Engineer: The target is the acyl carrier protein from Fructilactobacillus: MDDKKVFLSVVQTVCNQFNVDAALVSPKTDFNKDLGADFVDLAKFIVEIEDEFGDVIPNDAAERIQTVNDLVNVIVESTNKKRKK

The starting binder is a nanobody: EVQLVESGGGLVQAGGSLRLSCAASGFTSPIKVMGWYRQAPGKQRVVVASIIGEGITLYPDSVKGRFTISRDNAKNTVYLQMNSLKPEDTAVYYCAKPDDDTIGKFHWGQGTQVTVSS

Here is the predicted structure of the unmutated complex.
Amino acid sequence: MDDKKVFLSVVQTVCNQFNVDAALVSPKTDFNKDLGADFVDLAKFIVEIEDEFGDVIPNDAAERIQTVNDLVNVIVESTNKKRKK
Amino acid sequence: EVQLVESGGGLVQAGGSLRLSCAASGFTSPIKVMGWYRQAPGKQRVVVASIIGEGITLYPDSVKGRFTISRDNAKNTVYLQMNSLKPEDTAVYYCAKPDDDTIGKFHWGQGTQVTVSS
Repeated sequence: MDDKKVFLSVVQTVCNQFNVDAALVSPKTDFNKDLGADFVDLAKFIVEIEDEFGDVIPNDAAERIQTVNDLVNVIVESTNKKRKK
Repeated sequence: EVQLVESGGGLVQAGGSLRLSCAASGFTSPIKVMGWYRQAPGKQRVVVASIIGEGITLYPDSVKGRFTISRDNAKNTVYLQMNSLKPEDTAVYYCAKPDDDTIGKFHWGQGTQVTVSS
């Protein structure tokens, strides 16, 4: 999966879920500090991501997702692993 | 409509355990996200656990390792197992489900009091 395509899809979901302008979202955007998401808000966001990408968020990775880039990396790694050579 | 009913609160000594239950009813689609919040006197309501489906759970550092959220889909019930309780865990505990359509809107239970004595 192309990192840039994953990033753009994640940004669109952020804009929809948090009502923010795409110009204000970057790889360093923090879900809690910048968007005000608590763990239930993040859980809802993860549901929307998995509706789009499939089951791409490992249980042990979810609590370590702090920024948009953290999520993009998790998705890209998971989709590359499932595609397997 | 969604109704959430908490139970299992009470008075417990520090170091003790309680198990909270949240019975959910009135939903029209499978519930994917549930959470537990607490509100201490004079404080804002804060999240202490969330669960996605039956697998992904999230906890703040203040309760990680002590609290466990789980669910039983056959009974439409979500649980919060609270171990190693401390006086600072004293609060009204609320079960919550985020609204499927409205950003920031939640469905709440009535709350159950948990009091931890030293």

Analyst: All structures and binding outcomes here are computed predictions, and none comes from an experiment.

Engineer: Numbering each chain sequentially, the binder's Leu58, in CDR2, rests against the target's Phe39, Leu42, Ala62 and Glu63. Does Leu58Asp compromise binding relative to the starting design?

Analyst: Yes, it compromises predicted binding severely, and no reliable binding arrangement emerges. Aspartate probably fails because it brings a charge to a largely nonpolar patch and covers less of it. Leucine stays.

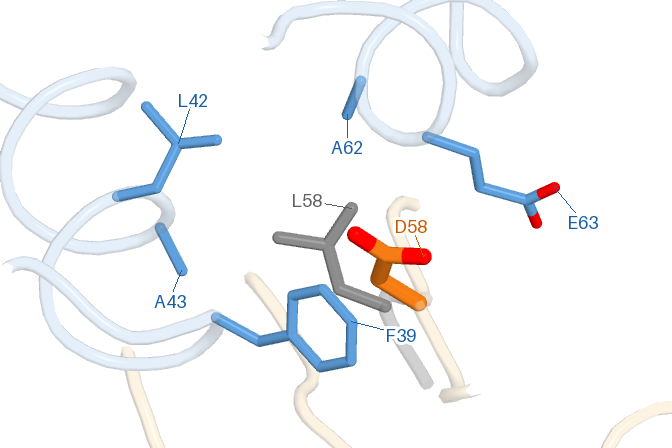
Leu58Asp, with the old side chain in gray, the new one in orange, and target residues Phe39, Leu42, Ala43, Ala62 and Glu63 in blue. In every panel, a dashed line is a polar contact in that particular model; the text counts only contacts that most of the models share.

Engineer: Next door, the binder's Tyr59 only grazes target Phe39. Assess whether Tyr59Ser damages binding.

Analyst: It doesn't; predicted binding is stable. Serine brushes target Phe39 and Glu63, while binder Ile56 loses contact with target Ile57. The tyrosine ring seems to contribute little, but with no gain the mutation is dropped.

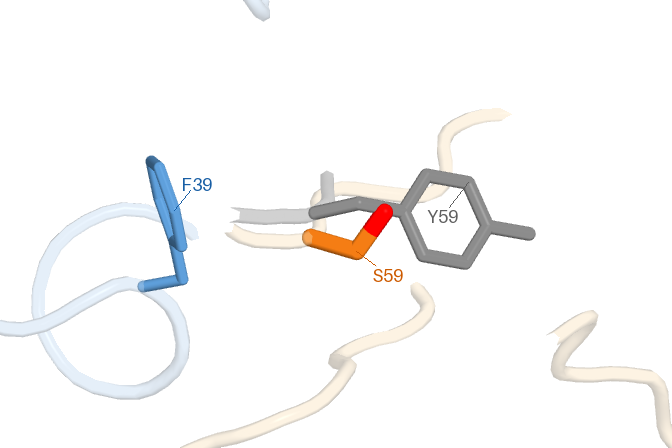
Tyr59Ser beside target Phe39.

Engineer: In CDR3, Ile103 lies against target Gln17. Does Ile103Tyr make this a better binder?

Analyst: No, it's predicted to be no different. Tyrosine keeps that contact and also reaches target Phe18, but the extra surface brings no evident benefit, so isoleucine remains.

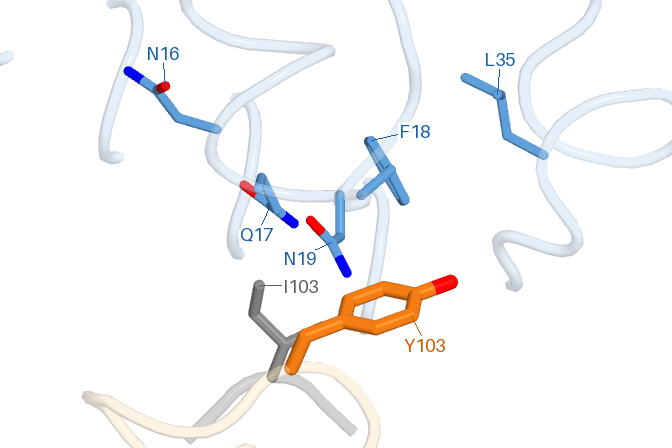
Ile103Tyr near target Gln17 and Phe18.

Engineer: Binder Leu58 covers the target patch around Phe39 and Leu42. If the binder carried Leu58Val, would its binding get stronger?

Analyst: No, it would be expected to weaken instead, and the binder can't be placed with confidence. Valine is hydrophobic but shorter, so it may not reach across the patch. Leucine is kept.

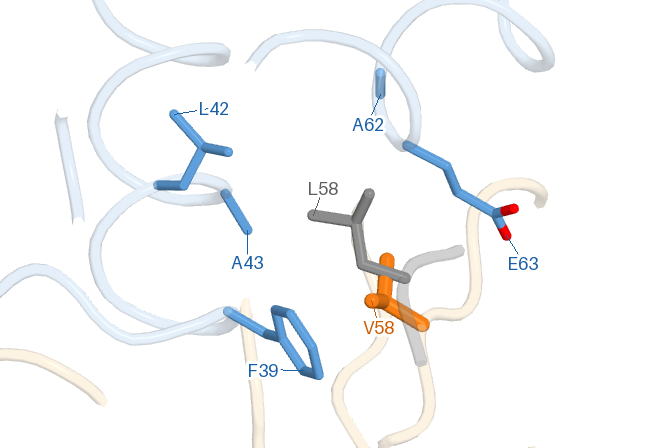
Leu58Val with target Phe39, Leu42, Ala62 and Glu63.

Engineer: Val33, in CDR1, touches Ala43 on a target helix. After Val33Leu, how well does the nanobody bind?

Analyst: Probably far less well than before, and the prediction gives no dependable complex. The space against the helix may be closely matched to valine, leaving no room for a longer side chain. Valine stays.

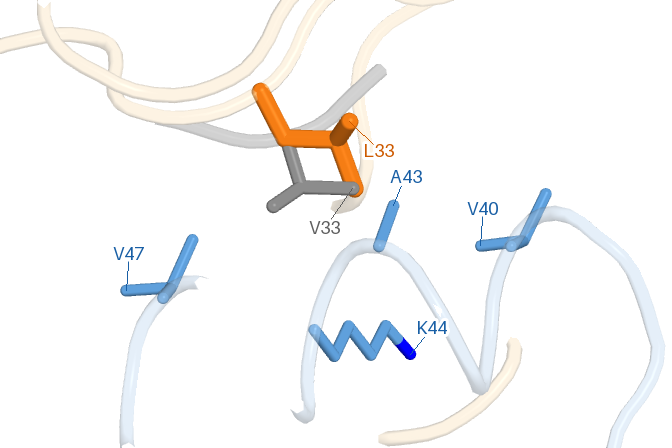
Val33Leu facing target Val40, Ala43, Lys44 and Val47.

Engineer: Ser50, in CDR2, hydrogen-bonds to the backbone of target Phe39 and nestles against that residue and Val40. Evaluate Ser50Val against the best design so far.

Analyst: It's predicted to underperform by a wide margin, with no trustworthy fit to inspect. Valine has no hydroxyl to make that hydrogen bond, and its added bulk may crowd the target backbone. Serine is retained.

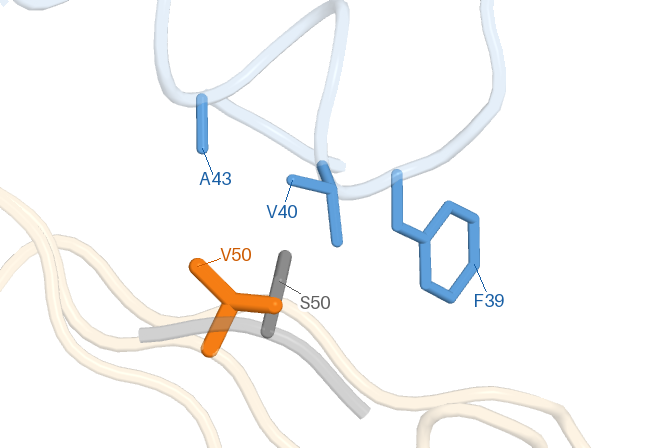
Ser50Val with target Phe39, Val40 and Ala43.

Engineer: Ile56, also in CDR2, leans on target Ile57 and Asn59. Does Ile56Arg compromise binding?

Analyst: No, it's predicted to match the best design so far. Arginine forms a salt bridge with target Glu50, hydrogen-bonds to the Ile57 backbone, and both touches and hydrogen-bonds to Asn59. Elsewhere, binder Ile103 loses target Gln17. The new bonds may only repay the cost of ordering a long side chain and stripping away its water. The mutation isn't carried forward.

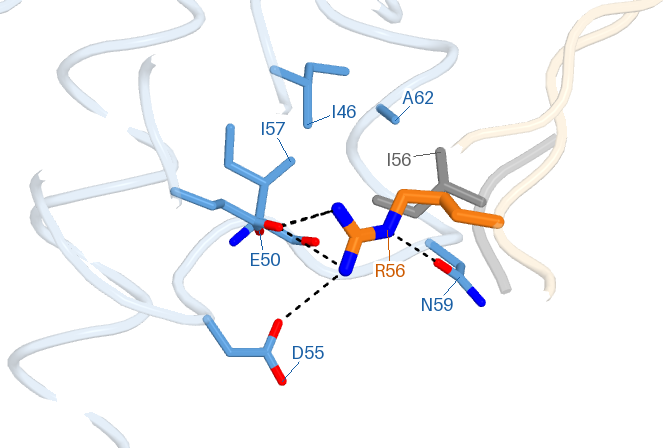
Ile56Arg among target Glu50, Asp55, Ile57 and Asn59.

Engineer: Leu58Ile rearranges the binder side chain that meets target Phe39, Leu42, Ala62 and Glu63. Assess whether it damages binding.

Analyst: It does; predicted binding suffers, and the binder's placement becomes uncertain. Isoleucine is as large and as oily as leucine but branches closer to the backbone, which suggests that shape matters here. Leucine remains.

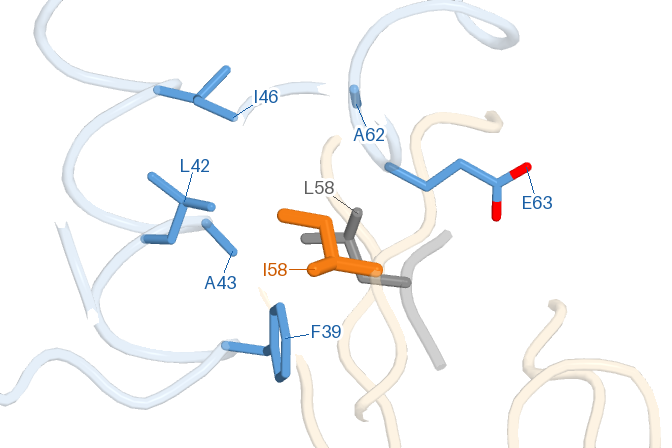
Leu58Ile against target Phe39, Leu42, Ala62 and Glu63.

Engineer: The backbone of Gly55, in CDR2, hydrogen-bonds to target Asn59. Does Gly55Thr make a better binder?

Analyst: No, the prediction is essentially unchanged. Threonine also hydrogen-bonds to Asn59, while binder Ile56 slips off target Ile57. Trading one hydrogen bond for another apparently gains nothing, so glycine stays.

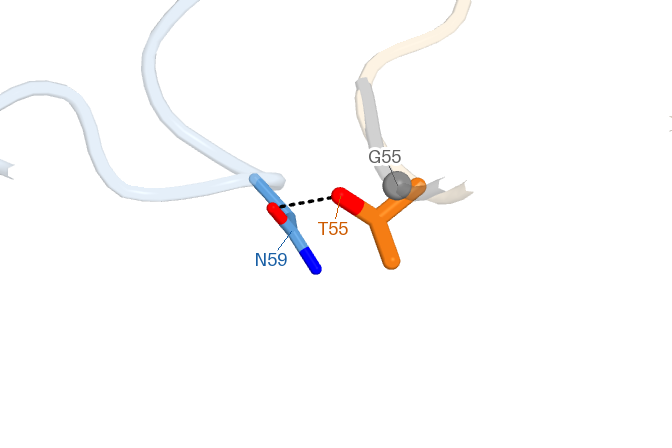
Gly55Thr next to target Asn59.

Engineer: Val33Gly removes the binder side chain that sits on target Ala43. With this mutation, would binding get stronger?

Analyst: No, it's predicted to weaken sharply, leaving no convincing bound arrangement. Glycine probably leaves a gap and loosens the backbone. Since leucine fares badly too, the site seems to need something close to the size of valine, which is kept.

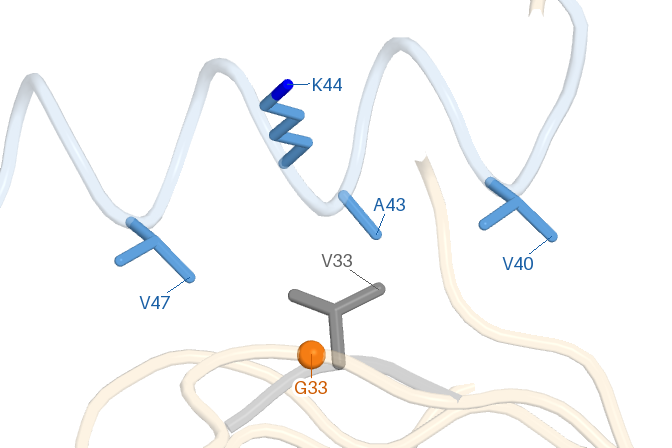
Val33Gly opposite target Val40, Ala43, Lys44 and Val47.

Engineer: Thr102, in CDR3, makes only glancing contact with target Lys44. After Thr102Ser, how well does the nanobody bind?

Analyst: About as well as before, by the prediction. Serine skims Lys44 just as lightly, so threonine's methyl group probably does little at the interface. The variant is set aside.

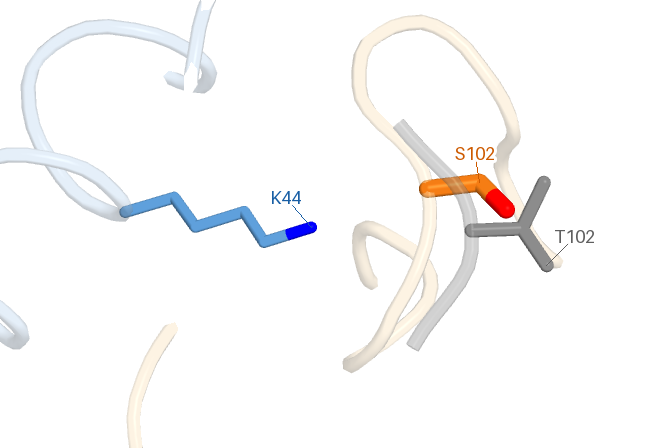
Thr102Ser near target Lys44.

Engineer: Ile103Phe puts an aromatic ring where the binder's isoleucine touches target Gln17. Evaluate it against the best design so far.

Analyst: It probably matches that design in computed binding. Like tyrosine, phenylalanine contacts target Gln17 and Phe18, and neither ring helps, perhaps because this spot is peripheral. Isoleucine stays.

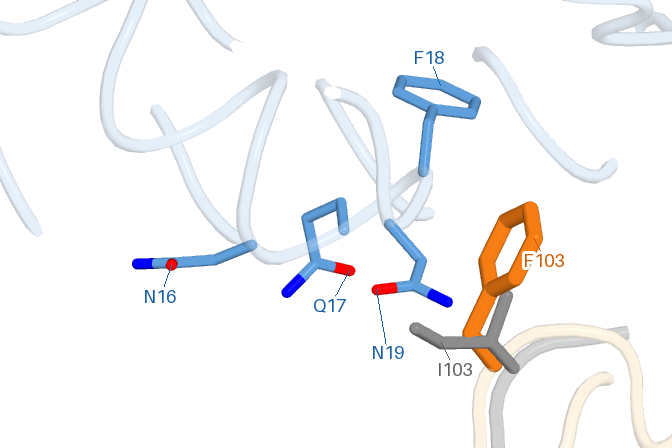
Ile103Phe with target Asn16, Gln17, Phe18 and Asn19.

Engineer: Does Leu58Tyr, replacing the binder's leucine on the target patch around Phe39 and Ala62, compromise binding?

Analyst: Yes, modelled binding is worse, and the contacts can't be read reliably. The bulky ring probably fits the patch poorly. Leucine is kept, having outdone charged, shorter, differently branched and larger replacements.

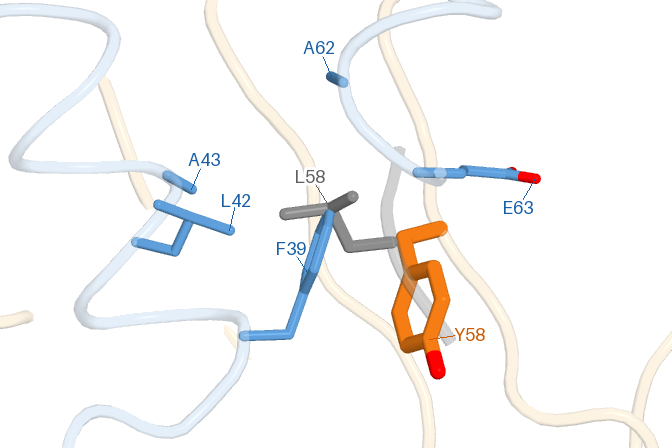
Leu58Tyr beside target Phe39, Leu42, Ala62 and Glu63.

Engineer: Assess whether Gly55Ser, where the binder's backbone bonds to target Asn59, damages binding.

Analyst: It doesn't; binding is expected to hold steady. Serine only brushes Asn59, without the hydrogen bond, and binder Ile56 again parts from target Ile57. Neither contact appears essential. With nothing gained, glycine remains.

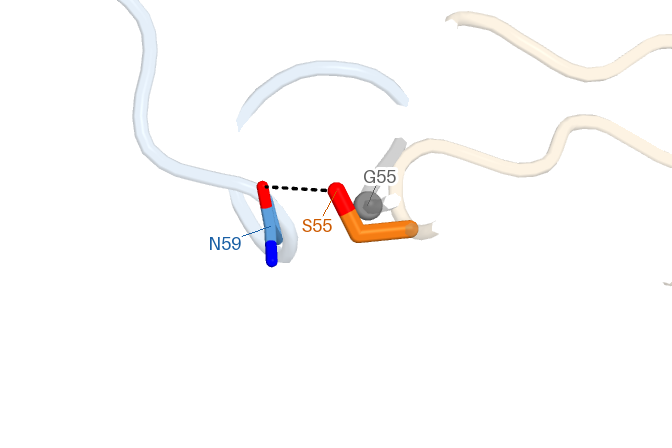
Gly55Ser alongside target Asn59.

Engineer: Ile52, in CDR2, presses on Ala43 and Ile46 of the target helix. Does Ile52Phe make this a better binder?

Analyst: Yes, it's predicted to. Phenylalanine keeps both contacts and adds target Val47, although binder Ile56 loses target Ile57. The broader ring probably covers this hydrophobic face of the helix more fully. This variant becomes the best design so far.

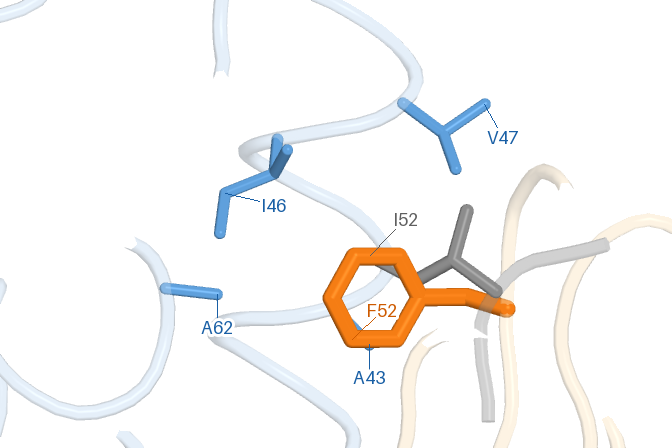
Ile52Phe with target Ala43, Ile46, Val47 and Ala62.

Engineer: In that design, binder Thr102 has no consistent contact with the target. If it also carried Thr102Ala, would binding get stronger?

Analyst: No, predicted binding would stay about the same. Alanine just grazes target Lys44. As with serine, the side chain seems too loosely engaged to matter, and the mutation is dropped.

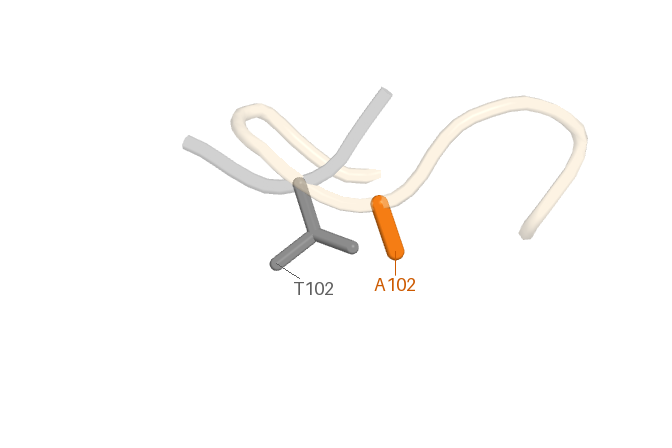
Thr102Ala, with no target residue near enough to be drawn.

Engineer: With Phe52 in place, binder Ile56 rests only on target Asn59. After Ile56Lys, how well does the nanobody bind?

Analyst: Far better than before, the prediction says, so the mutation is kept. Lysine still touches Asn59, forms salt bridges with target Glu50 and Asp55, and hydrogen-bonds to the backbone of target Ile57. The backbone of binder Thr57 also gains a hydrogen bond to target Asn59.

Lysine's compact charged tip may fit between the two acidic side chains, whereas arginine bridges only to Glu50. But the arginine variant lacks Phe52, so the difference can't be assigned to lysine alone.

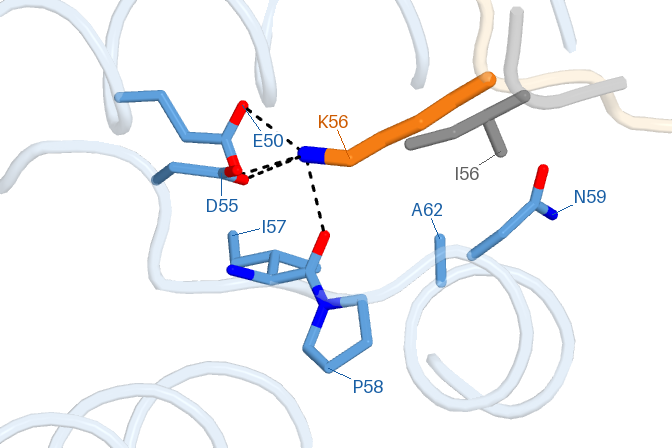
Ile56Lys among target Glu50, Asp55, Ile57 and Asn59.

Engineer: Which design is best overall?

Analyst: The one carrying Ile52Phe and Ile56Lys. It's predicted to bind far better than the start, with moderate confidence in the modelled interface. Its sequence is: EVQLVESGGGLVQAGGSLRLSCAASGFTSPIKVMGWYRQAPGKQRVVVASIFGEGKTLYPDSVKGRFTISRDNAKNTVYLQMNSLKPEDTAVYYCAKPDDDTIGKFHWGQGTQVTVSS

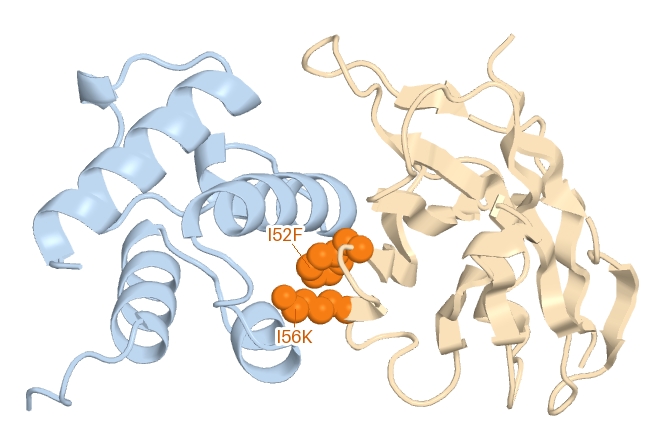
The final complex, with the target in pale blue, the binder in pale orange, and binder Phe52 and Lys56 as orange spheres.

Engineer: What does this target want from a binder?

Analyst: The predictions favor closely fitted nonpolar side chains over the target's helical surface from Phe39 to Val47. On the binder, that means valine at 33, leucine at 58 and phenylalanine at 52, together with a small serine at 50 to hydrogen-bond to the target backbone. Beside that patch, with Phe52 present, they favor lysine at 56 to meet target Glu50 and Asp55.

The binder's Lys32 also pairs with target Asp51, its Tyr37 bonds to target Asp38, and its Val47, Pro60, Pro98 and Phe106 gather around target Phe39 and Val40, though no variant tests their importance.

The predictions argue against resizing binder Val33, replacing Ser50 with a bulkier nonpolar residue, or reshaping Leu58, above all with a negative charge. The mutations at binder positions 55, 59, 102 and 103 make little difference, even when they add contact. What this target appears to reward is a precise hydrophobic fit with a well-placed positive charge alongside it.